Scientist: This site mixes charged side chains and small polar groups with exposed aromatic and aliphatic surface, so a binder has to cover the greasy parts while replacing the water around the polar ones. The target is a transposase IS30-like HTH domain-containing protein from Thermoproteota.

Its sequence is: MPSVEECLEIVEKLYSQGIPVKEIAKHCGNSMSTVYKALDRLEAMGRIRRRKGRYRRHRRLSDEELAQIRELYLSGASVYEIAKRLDRPESTIYYALKRLGLK

The starting minibinder, of 77 residues, is: SPGFSPEEKADLRSALENMADMKRETNSAADIEAFVNDLIAENPKYARVLREFMRRLLAIDFDEIDALYEEFADAIQ

Computed backbone of the complex, before any changes:
Amino acid sequence: MPSVEECLEIVEKLYSQGIPVKEIAKHCGNSMSTVYKALDRLEAMGRIRRRKGRYRRHRRLSDEELAQIRELYLSGASVYEIAKRLDRPESTIYYALKRLGLK
Amino acid sequence: SPGFSPEEKADLRSALENMADMKRETNSAADIEAFVNDLIAENPKYARVLREFMRRLLAIDFDEIDALYEEFADAIQ
């Protein structure tokens, strides 16, 4: 099994190219834990930045959506109705209401 | 806290960050479980925290990941 140190260069190269961590692991003994340890070290050295997951950006509520959730809820809309209007999961709406102090 | 040294707390925080990243990258229960098992094999003391975080992480939507991480990171401190 290659060490974390032995994986630093290949992990840095492939990660910066956008290669999925699971695919990078094939170059590091099929160990995702070794890859993540390498990423931790590379990040601490300033050689990489953690990229955002492909779902995170598209699933984040905007400030406008948060304002709309507040307004709809205070107007009496249910979590279900708000979720449908915004095309968002009910859990996302429920959590947003907790962040806003309304639940 | 739960009786972890400062070094162990840093290890746990890093592990939680990496598990959150893994859900965003793959959203694969099998991959996350394998990662957790590797960490527990290295540090059995972490088992309870990592398994509970995994259980919770696999049950939530992507928009809830950051809040879950902060909850556990605060509990570790």
């Amino acid at each position: 099994m290659p060490s974390v140190e032995e994986c630093l260069e290949i992990v840095e190269k492939l990660y910066s190219q956008g290669i999925p961590v699971k695919e990078i692991a094939k170059h590091c003994g099929n160990s995702m834990s070794t890859v993540y340890k390498a990423l931790d070290r590379l990040e601490a050295m300033g050689r990489i930045r953690r990229r955002k997951g492909r779902y995170r950006r598209h699933r984040r509520l905007s400030d406008e959506e948060l304002a709309q959730i507040r307004e709809l809820y205070l107007s009496g809309a249910s979590v279900y109705e708000i979720a449908k209007r915004l095309d968002r999961p009910e859990s996302t709406i429920y959590y947003a209401l907790k962040r806003l102090g309304l639940k | 806290s739960p009786g972890f040294s400062p070094e162990e707390k840093a290890d746990l925080r890093s592990a939680l960050e990496n598990m959150a990243d893994m859900k965003r990258e793959t959203n694969s229960a099998a991959d996350i479980e394998a990662f957790v098992n590797d960490l527990i094999a290295e540090n059995p003391k972490y088992a309870r925290v990592l398994r509970e975080f995994m259980r919770r992480l696999l049950a939530i939507d992507f928009d809830e990941i950051d809040a879950l991480y902060e909850e556990f990171a605060d509990a570790i401190q």

Colleague: Every structure here, like every gain, loss or tie in binding, is a computed estimate rather than a measurement. Each variant carries swaps in the binder and is compared with the reference, the best design so far.

Scientist: What is N to H at position 18 likely to do to binding?

Colleague: Likely diminish it greatly. N18, in the binder's first helix, lies against target Y36 and hydrogen-bonds to target D40 and R50. With histidine, no reliable bound arrangement emerges. Perhaps the ring cannot serve both polar partners as the amide does.

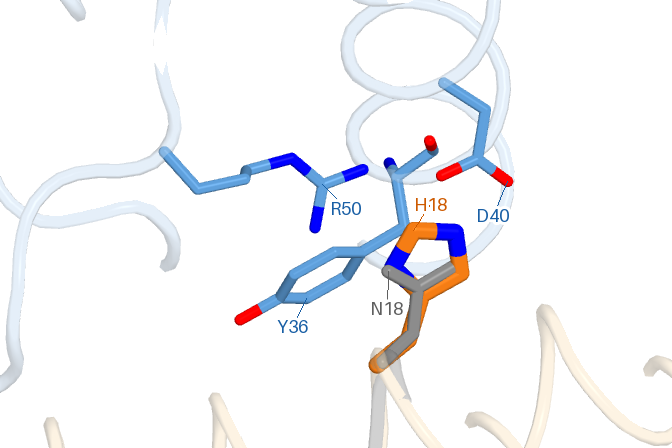
N to H at position 18, overlaid on the earlier pose, with the old side chain gray, the new one orange and target Y36, D40 and R50 blue. Here and below, any dashes link polar atoms that lie close in one sampled model; the description keeps to bonds found in a majority of the models.

Scientist: Would D to E at position 38 hurt how this binder sticks?

Colleague: No, it is predicted to help, and this variant becomes the reference. D38, in the second helix, hydrogen-bonds to target S33. E38 touches target S31 and S33, bonding to S31 and to the backbone of target M32 and S33. The extra methylene probably brings the carboxylate within reach of those groups. Binder E42 also gains a hydrogen bond to target S33.

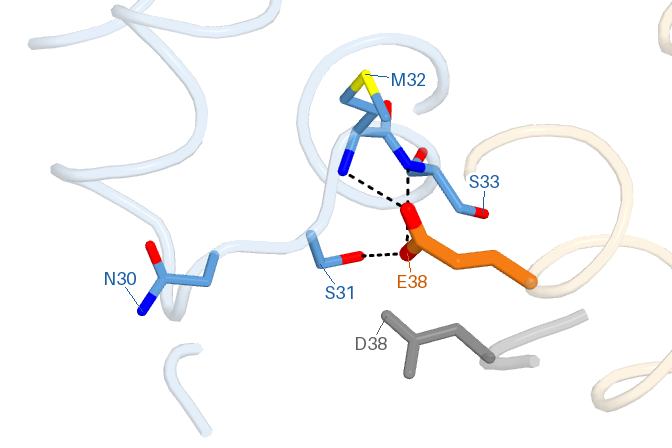
D to E at position 38, beside target N30, S31, M32 and S33.

Scientist: Is the variant with N to I at position 27 predicted to be the better binder?

Colleague: No, predicted far worse. This loop residue leaves target Y55 for target V21 and M32, and the binder shifts, losing a backbone hydrogen bond between its R24 and target R54. The new hydrophobic contacts apparently do not repay the disruption.

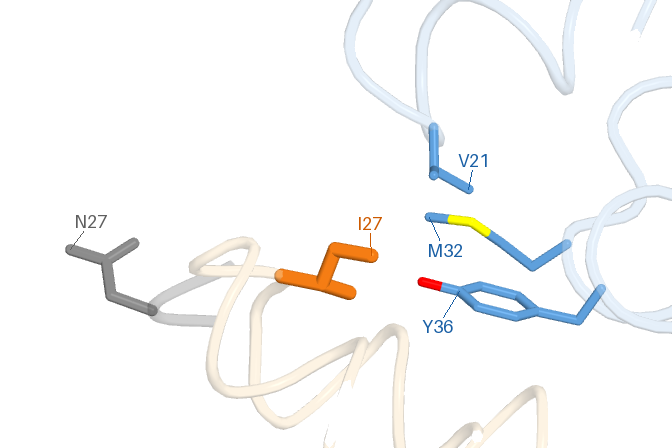
N to I at position 27, with the old binder overlaid on the new pose near target V21, M32 and Y36.

Scientist: How does D to K at position 31, together with F to D at position 35, compare with the reference in affinity?

Colleague: It is predicted to fall far short. In the reference's second helix, D31 forms a salt bridge with target K22, and F35 covers target M32, S33 and Y36. The variant cannot be placed with confidence. Facing lysine with lysine and putting a charge on a greasy patch could both be costly, but their effects are not separated.

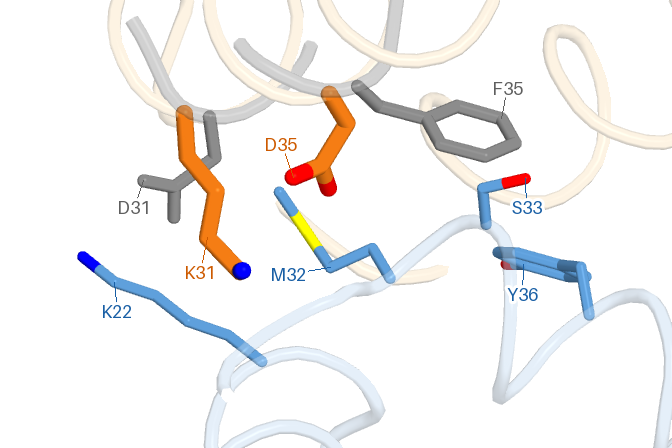
D to K at position 31 and F to D at position 35, overlaid on the earlier pose near target K22, M32, S33 and Y36.

Scientist: Classify D to F at position 31 as affinity-enhancing, affinity-reducing or neutral.

Colleague: Strongly affinity-reducing, by prediction. Phenylalanine cannot keep the salt bridge to target K22, and there is no dependable pose to inspect. The lost charge, the added bulk or both may be responsible.

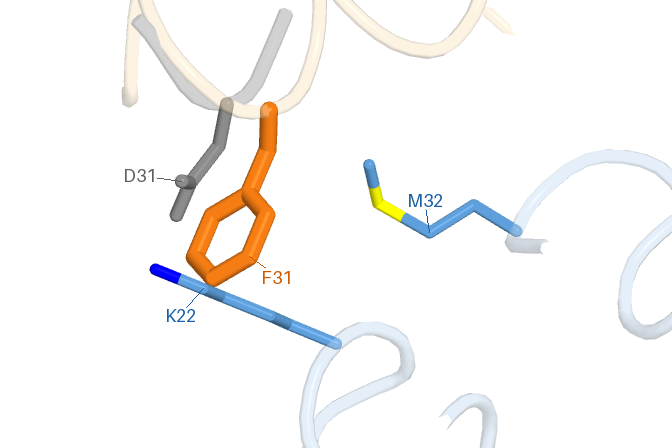
D to F at position 31, overlaid on the earlier pose near target K22 and M32.

Scientist: What are E to D at position 25 and L to Y at position 39 likely to do together?

Colleague: Likely weaken binding sharply. E25, in the first helix, forms a salt bridge with target R51, which the shorter aspartate hardly reaches. In the second helix, L39 only grazes target S33, whereas Y39 rests against target S33 and K37. Binder D21 also loses target Y36, and binder F35 loses target M32. Either swap could be to blame.

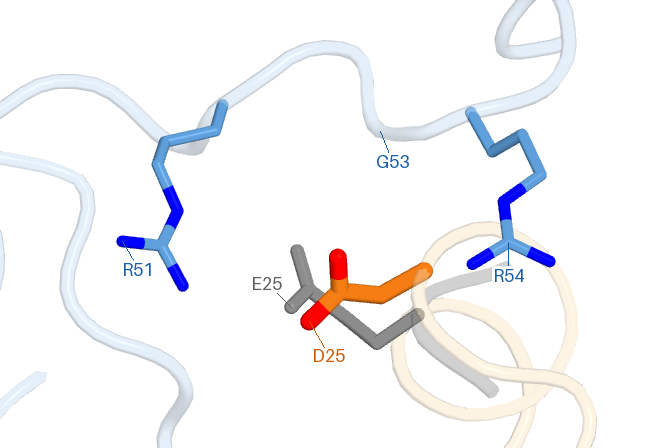
E to D at position 25, with the old binder overlaid on the new pose near target R51, G53 and R54.

Scientist: Would N to W at position 27 hurt binding?

Colleague: Yes, it is predicted to hurt badly. Asparagine sits against target Y55, while the tryptophan variant finds no convincing placement. Taken with the isoleucine result, this suggests that the loop position suits a small polar residue better than a hydrophobic one.

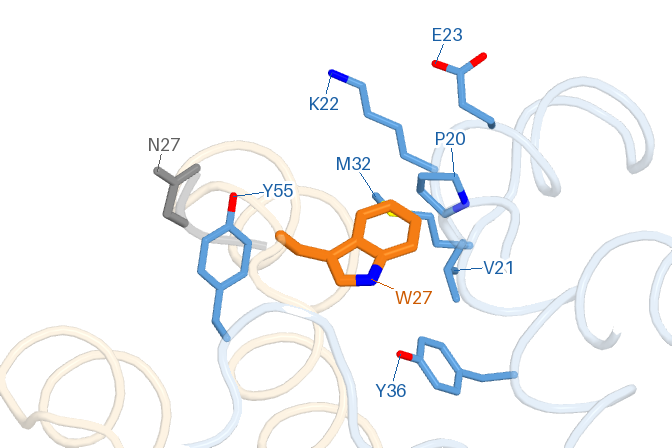
N to W at position 27, overlaid on the earlier pose near target residues including V21, M32 and Y55.

Scientist: Is E to P at position 38 predicted to give a better binder?

Colleague: No, a much worse one, with no trustworthy pose. Proline lacks the carboxylate that bonds to target S31 and the neighboring backbone, and it may also distort the binder's second helix.

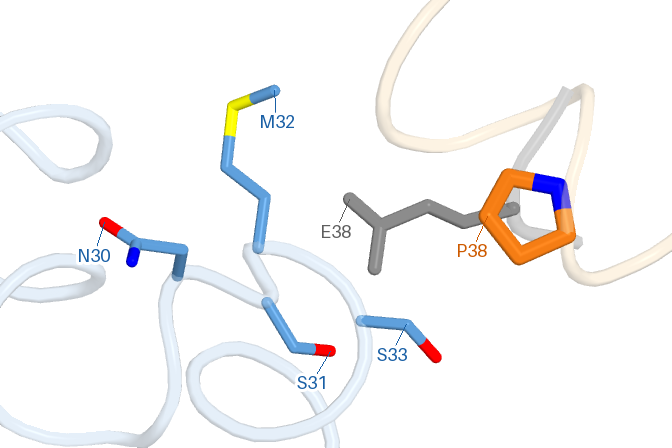
E to P at position 38, overlaid on the earlier pose near target N30, S31, M32 and S33.

Scientist: How does E to Q at position 25 compare with the reference?

Colleague: It matches closely in predicted affinity, so the reference stays. The salt bridge to target R51 becomes a hydrogen bond. Glutamine has glutamate's length, which suggests that reaching the arginine with a polar group matters more than carrying a charge.

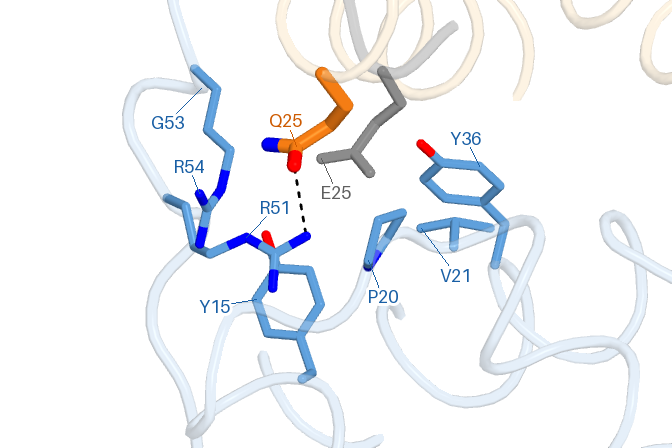
E to Q at position 25, among target residues including V21, Y36 and R51.

Scientist: How would you classify D to F at position 21?

Colleague: Neutral in the predictions, and not carried forward. D21, in the first helix, touches and hydrogen-bonds to target Y36. Phenylalanine gives up that bond but lies against target Y36 and R50, so the ring's contacts may make up for the lost polar one.

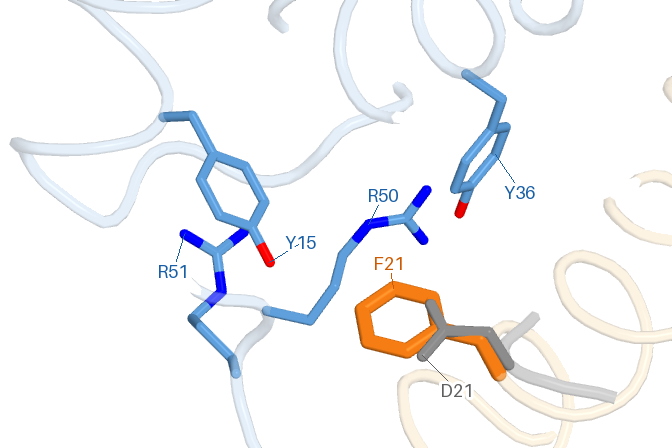
D to F at position 21, with the old binder overlaid on the new pose near target Y15, Y36, R50 and R51.

Scientist: What is E to R at position 17 likely to do to binding?

Colleague: Likely enhance it, and the swap joins E38 in the reference. E17, in the first helix, has no steady partner, whereas arginine forms a salt bridge with target E43. The binder shifts, and its N27 gains contact with target P89. R17 also comes near the like-charged target R50, but the gains appear to outweigh that repulsion.

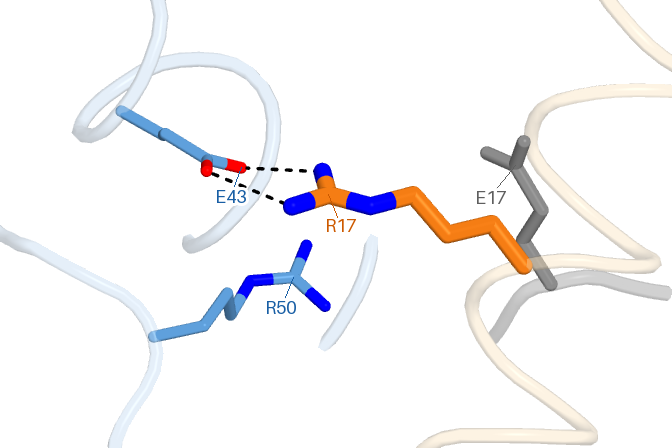
E to R at position 17, beside target E43 and R50.

Scientist: Would E to L at position 25 hurt how the binder sticks?

Colleague: Yes, it is predicted to hurt. Leucine touches target R51 and G53 but cannot form the salt bridge. The pose moves, and binder M22 loses its contact with target M32 and its backbone hydrogen bond to target Y36. Since glutamine is tolerated, the missing polar tip is a plausible cause.

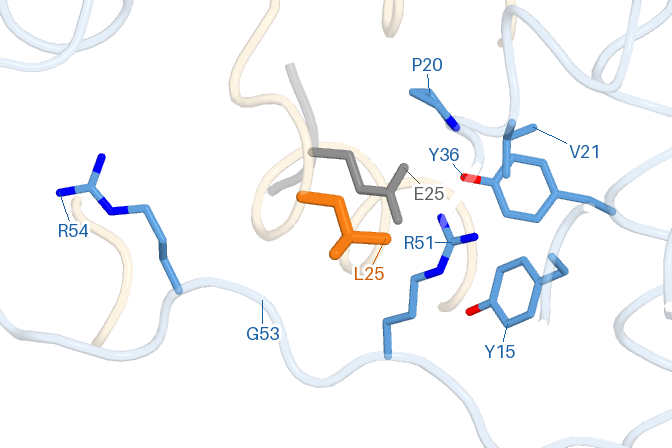
E to L at position 25, among target residues including R51, G53 and R54.

Scientist: Is the variant with E to Y at position 42 the better binder?

Colleague: No, it is predicted to be far worse. E42, in the second helix, pairs with target K37 and hydrogen-bonds to target S33. Tyrosine makes no lasting contact, and in the shifted pose binder E38 loses its bond to the backbone of target S33. The acid seems to help hold this helix in place.

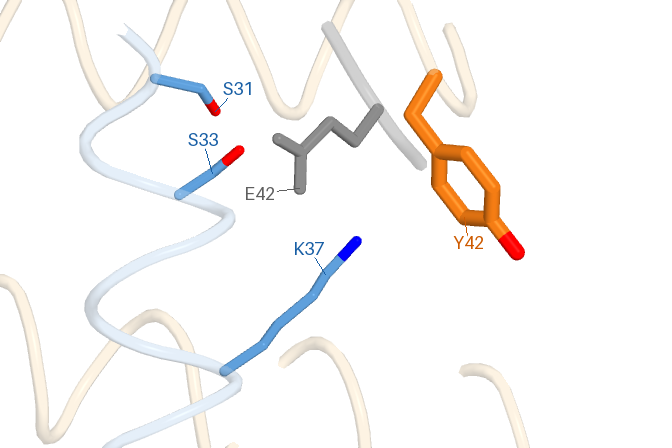
E to Y at position 42, beside target S31, S33 and K37.

Scientist: How does M to L at position 22, with D to Y at position 63, compare in affinity?

Colleague: It is predicted to outperform the reference, and both swaps are carried forward. L22, in the first helix, keeps methionine's contacts with target M32 and Y36, including the backbone hydrogen bond. In the fourth helix, D63 only brushes target R60, and Y63 has no stable partner. The contacts do not explain the gain, and neither swap can take the credit alone.

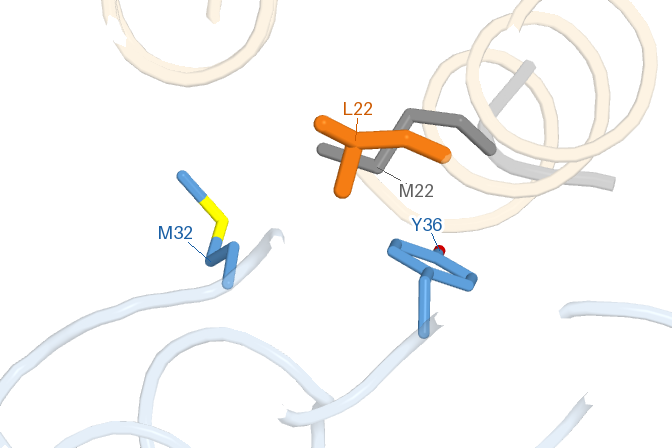
M to L at position 22, beside target M32 and Y36.

Scientist: Classify N to H at position 18 combined with A to S at position 59.

Colleague: Affinity-reducing, as modelled. H18 still touches target Y36 and bonds to target D40, but the hydrogen bond to target R50 is gone. Binder R17 loses its salt bridge, and binder L22 no longer nestles against target Y36. Position 59, in the third helix, merely trades a glancing contact with target Y95 for one with target K98.

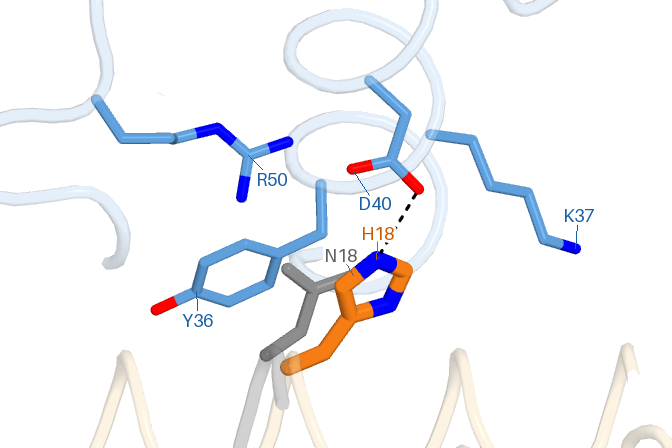
N to H at position 18, beside target Y36, K37, D40 and R50.

Scientist: What is N to H at position 18 likely to do by itself in this reference?

Colleague: Likely diminish binding, so the serine is not needed for a loss. Histidine again keeps target D40 and misses target R50, with the same losses at binder R17 and L22. Asparagine's compact amide can donate and accept hydrogen bonds at once, which probably suits this spot between an acid and a base.

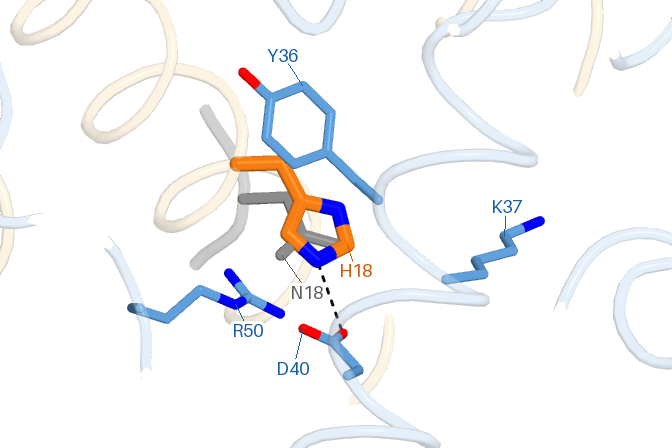
N to H at position 18 as a single swap, with target Y36, K37, D40 and R50.

Scientist: Would R to G at position 17, with E to D at position 38, hurt binding?

Colleague: Yes, a large loss is predicted. Glycine gives up the salt bridge to target E43 and may loosen the helix, while aspartate only skims target S31, M32 and S33 in a shifted pose. Both swaps remove residues favored earlier, though their shares of this loss are unknown.

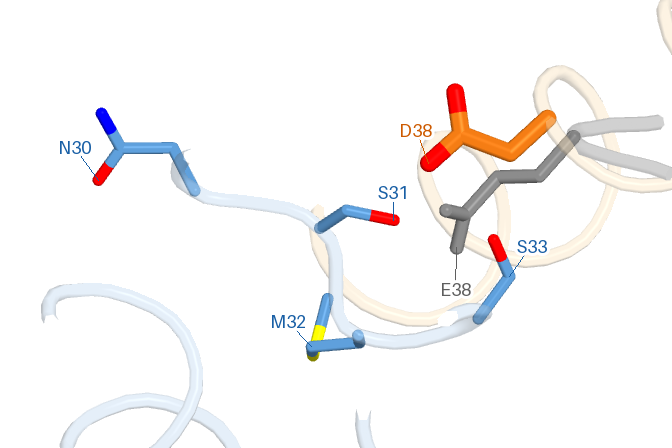
E to D at position 38, beside target N30, S31, M32 and S33.

Scientist: Is K to R at position 23 predicted to make a better binder?

Colleague: No, predicted comparable, and the reference keeps lysine. This first-helix residue scarcely meets target S91, and arginine adds only a faint touch on target P89. Keeping the charge at such a peripheral position probably changes little.

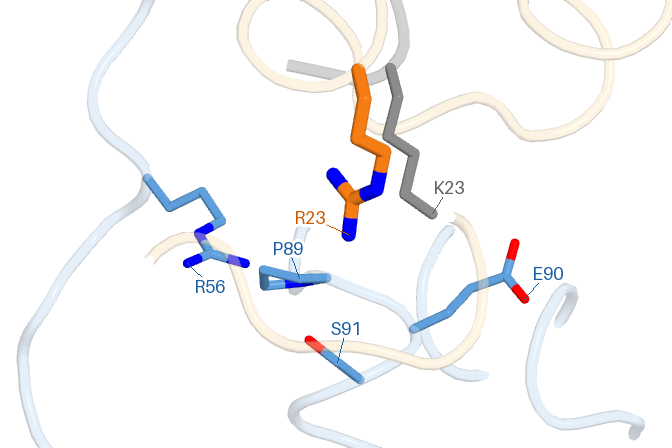
K to R at position 23, near target R56, P89, E90 and S91.

Scientist: How does L to I at position 22 compare with the reference?

Colleague: Its predicted affinity falls far short. Isoleucine still touches target M32 and Y36 but loses the backbone hydrogen bond to Y36. Bonds from binder S14 to target D40 and from binder E38 to the backbone of target S33 also disappear. Unlike leucine and methionine, isoleucine branches next to the backbone, which may alter how the helix sits.

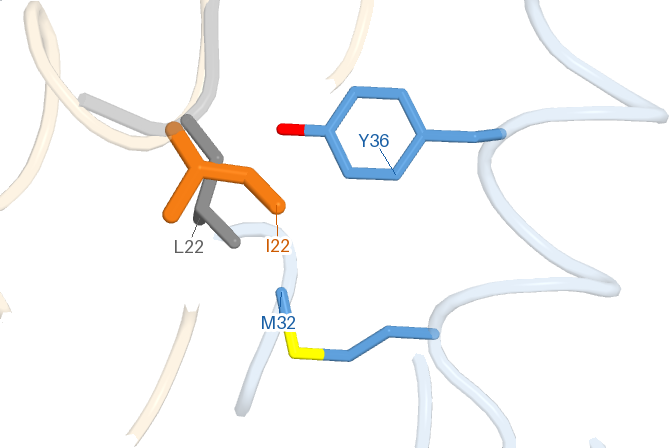
L to I at position 22, with the old binder overlaid on the new pose near target M32 and Y36.

Scientist: Which design ranks highest overall?

Colleague: The one combining E to R at position 17, M to L at position 22, D to E at position 38 and D to Y at position 63. It is predicted to bind far better than the start, with a confidently modelled interface.

Its sequence is: SPGFSPEEKADLRSALRNMADLKRETNSAADIEAFVNELIAENPKYARVLREFMRRLLAIDFYEIDALYEEFADAIQ

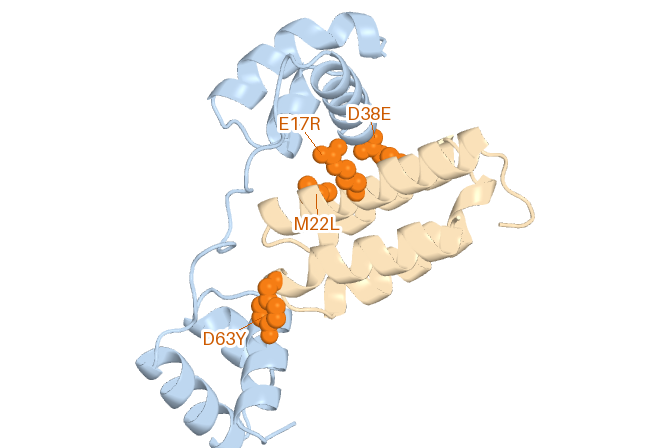
The whole final complex, with the target pale blue, the binder pale orange and the side chains that differ from the start as orange spheres.

Scientist: So what does this target want from a binder?

Colleague: The predictions favor a hydrophobic center surrounded by polar groups of suitable reach, mostly on the first two helices. Binder L22 and F35 cover target M32 and Y36. On the first helix, they favor an amide at position 18 between target D40 and R50, arginine at 17 for target E43, and glutamate or glutamine at 25 for target R51. On the second, they favor acids: D31 for target K22, E42 for target K37, and the longer glutamate at 38 for target S31 and the adjoining backbone. Position 21 accepts aspartate or phenylalanine, and 23 accepts lysine or arginine.

They argue against histidine at 18, isoleucine at 22, proline at 38 and hydrophobic residues at loop position 27. They also disfavor trading the salt-bridging acids at 25, 31 and 42 for greasy or aromatic side chains. At those positions, a polar group that reaches its partner appears to be worth more than added hydrophobic surface.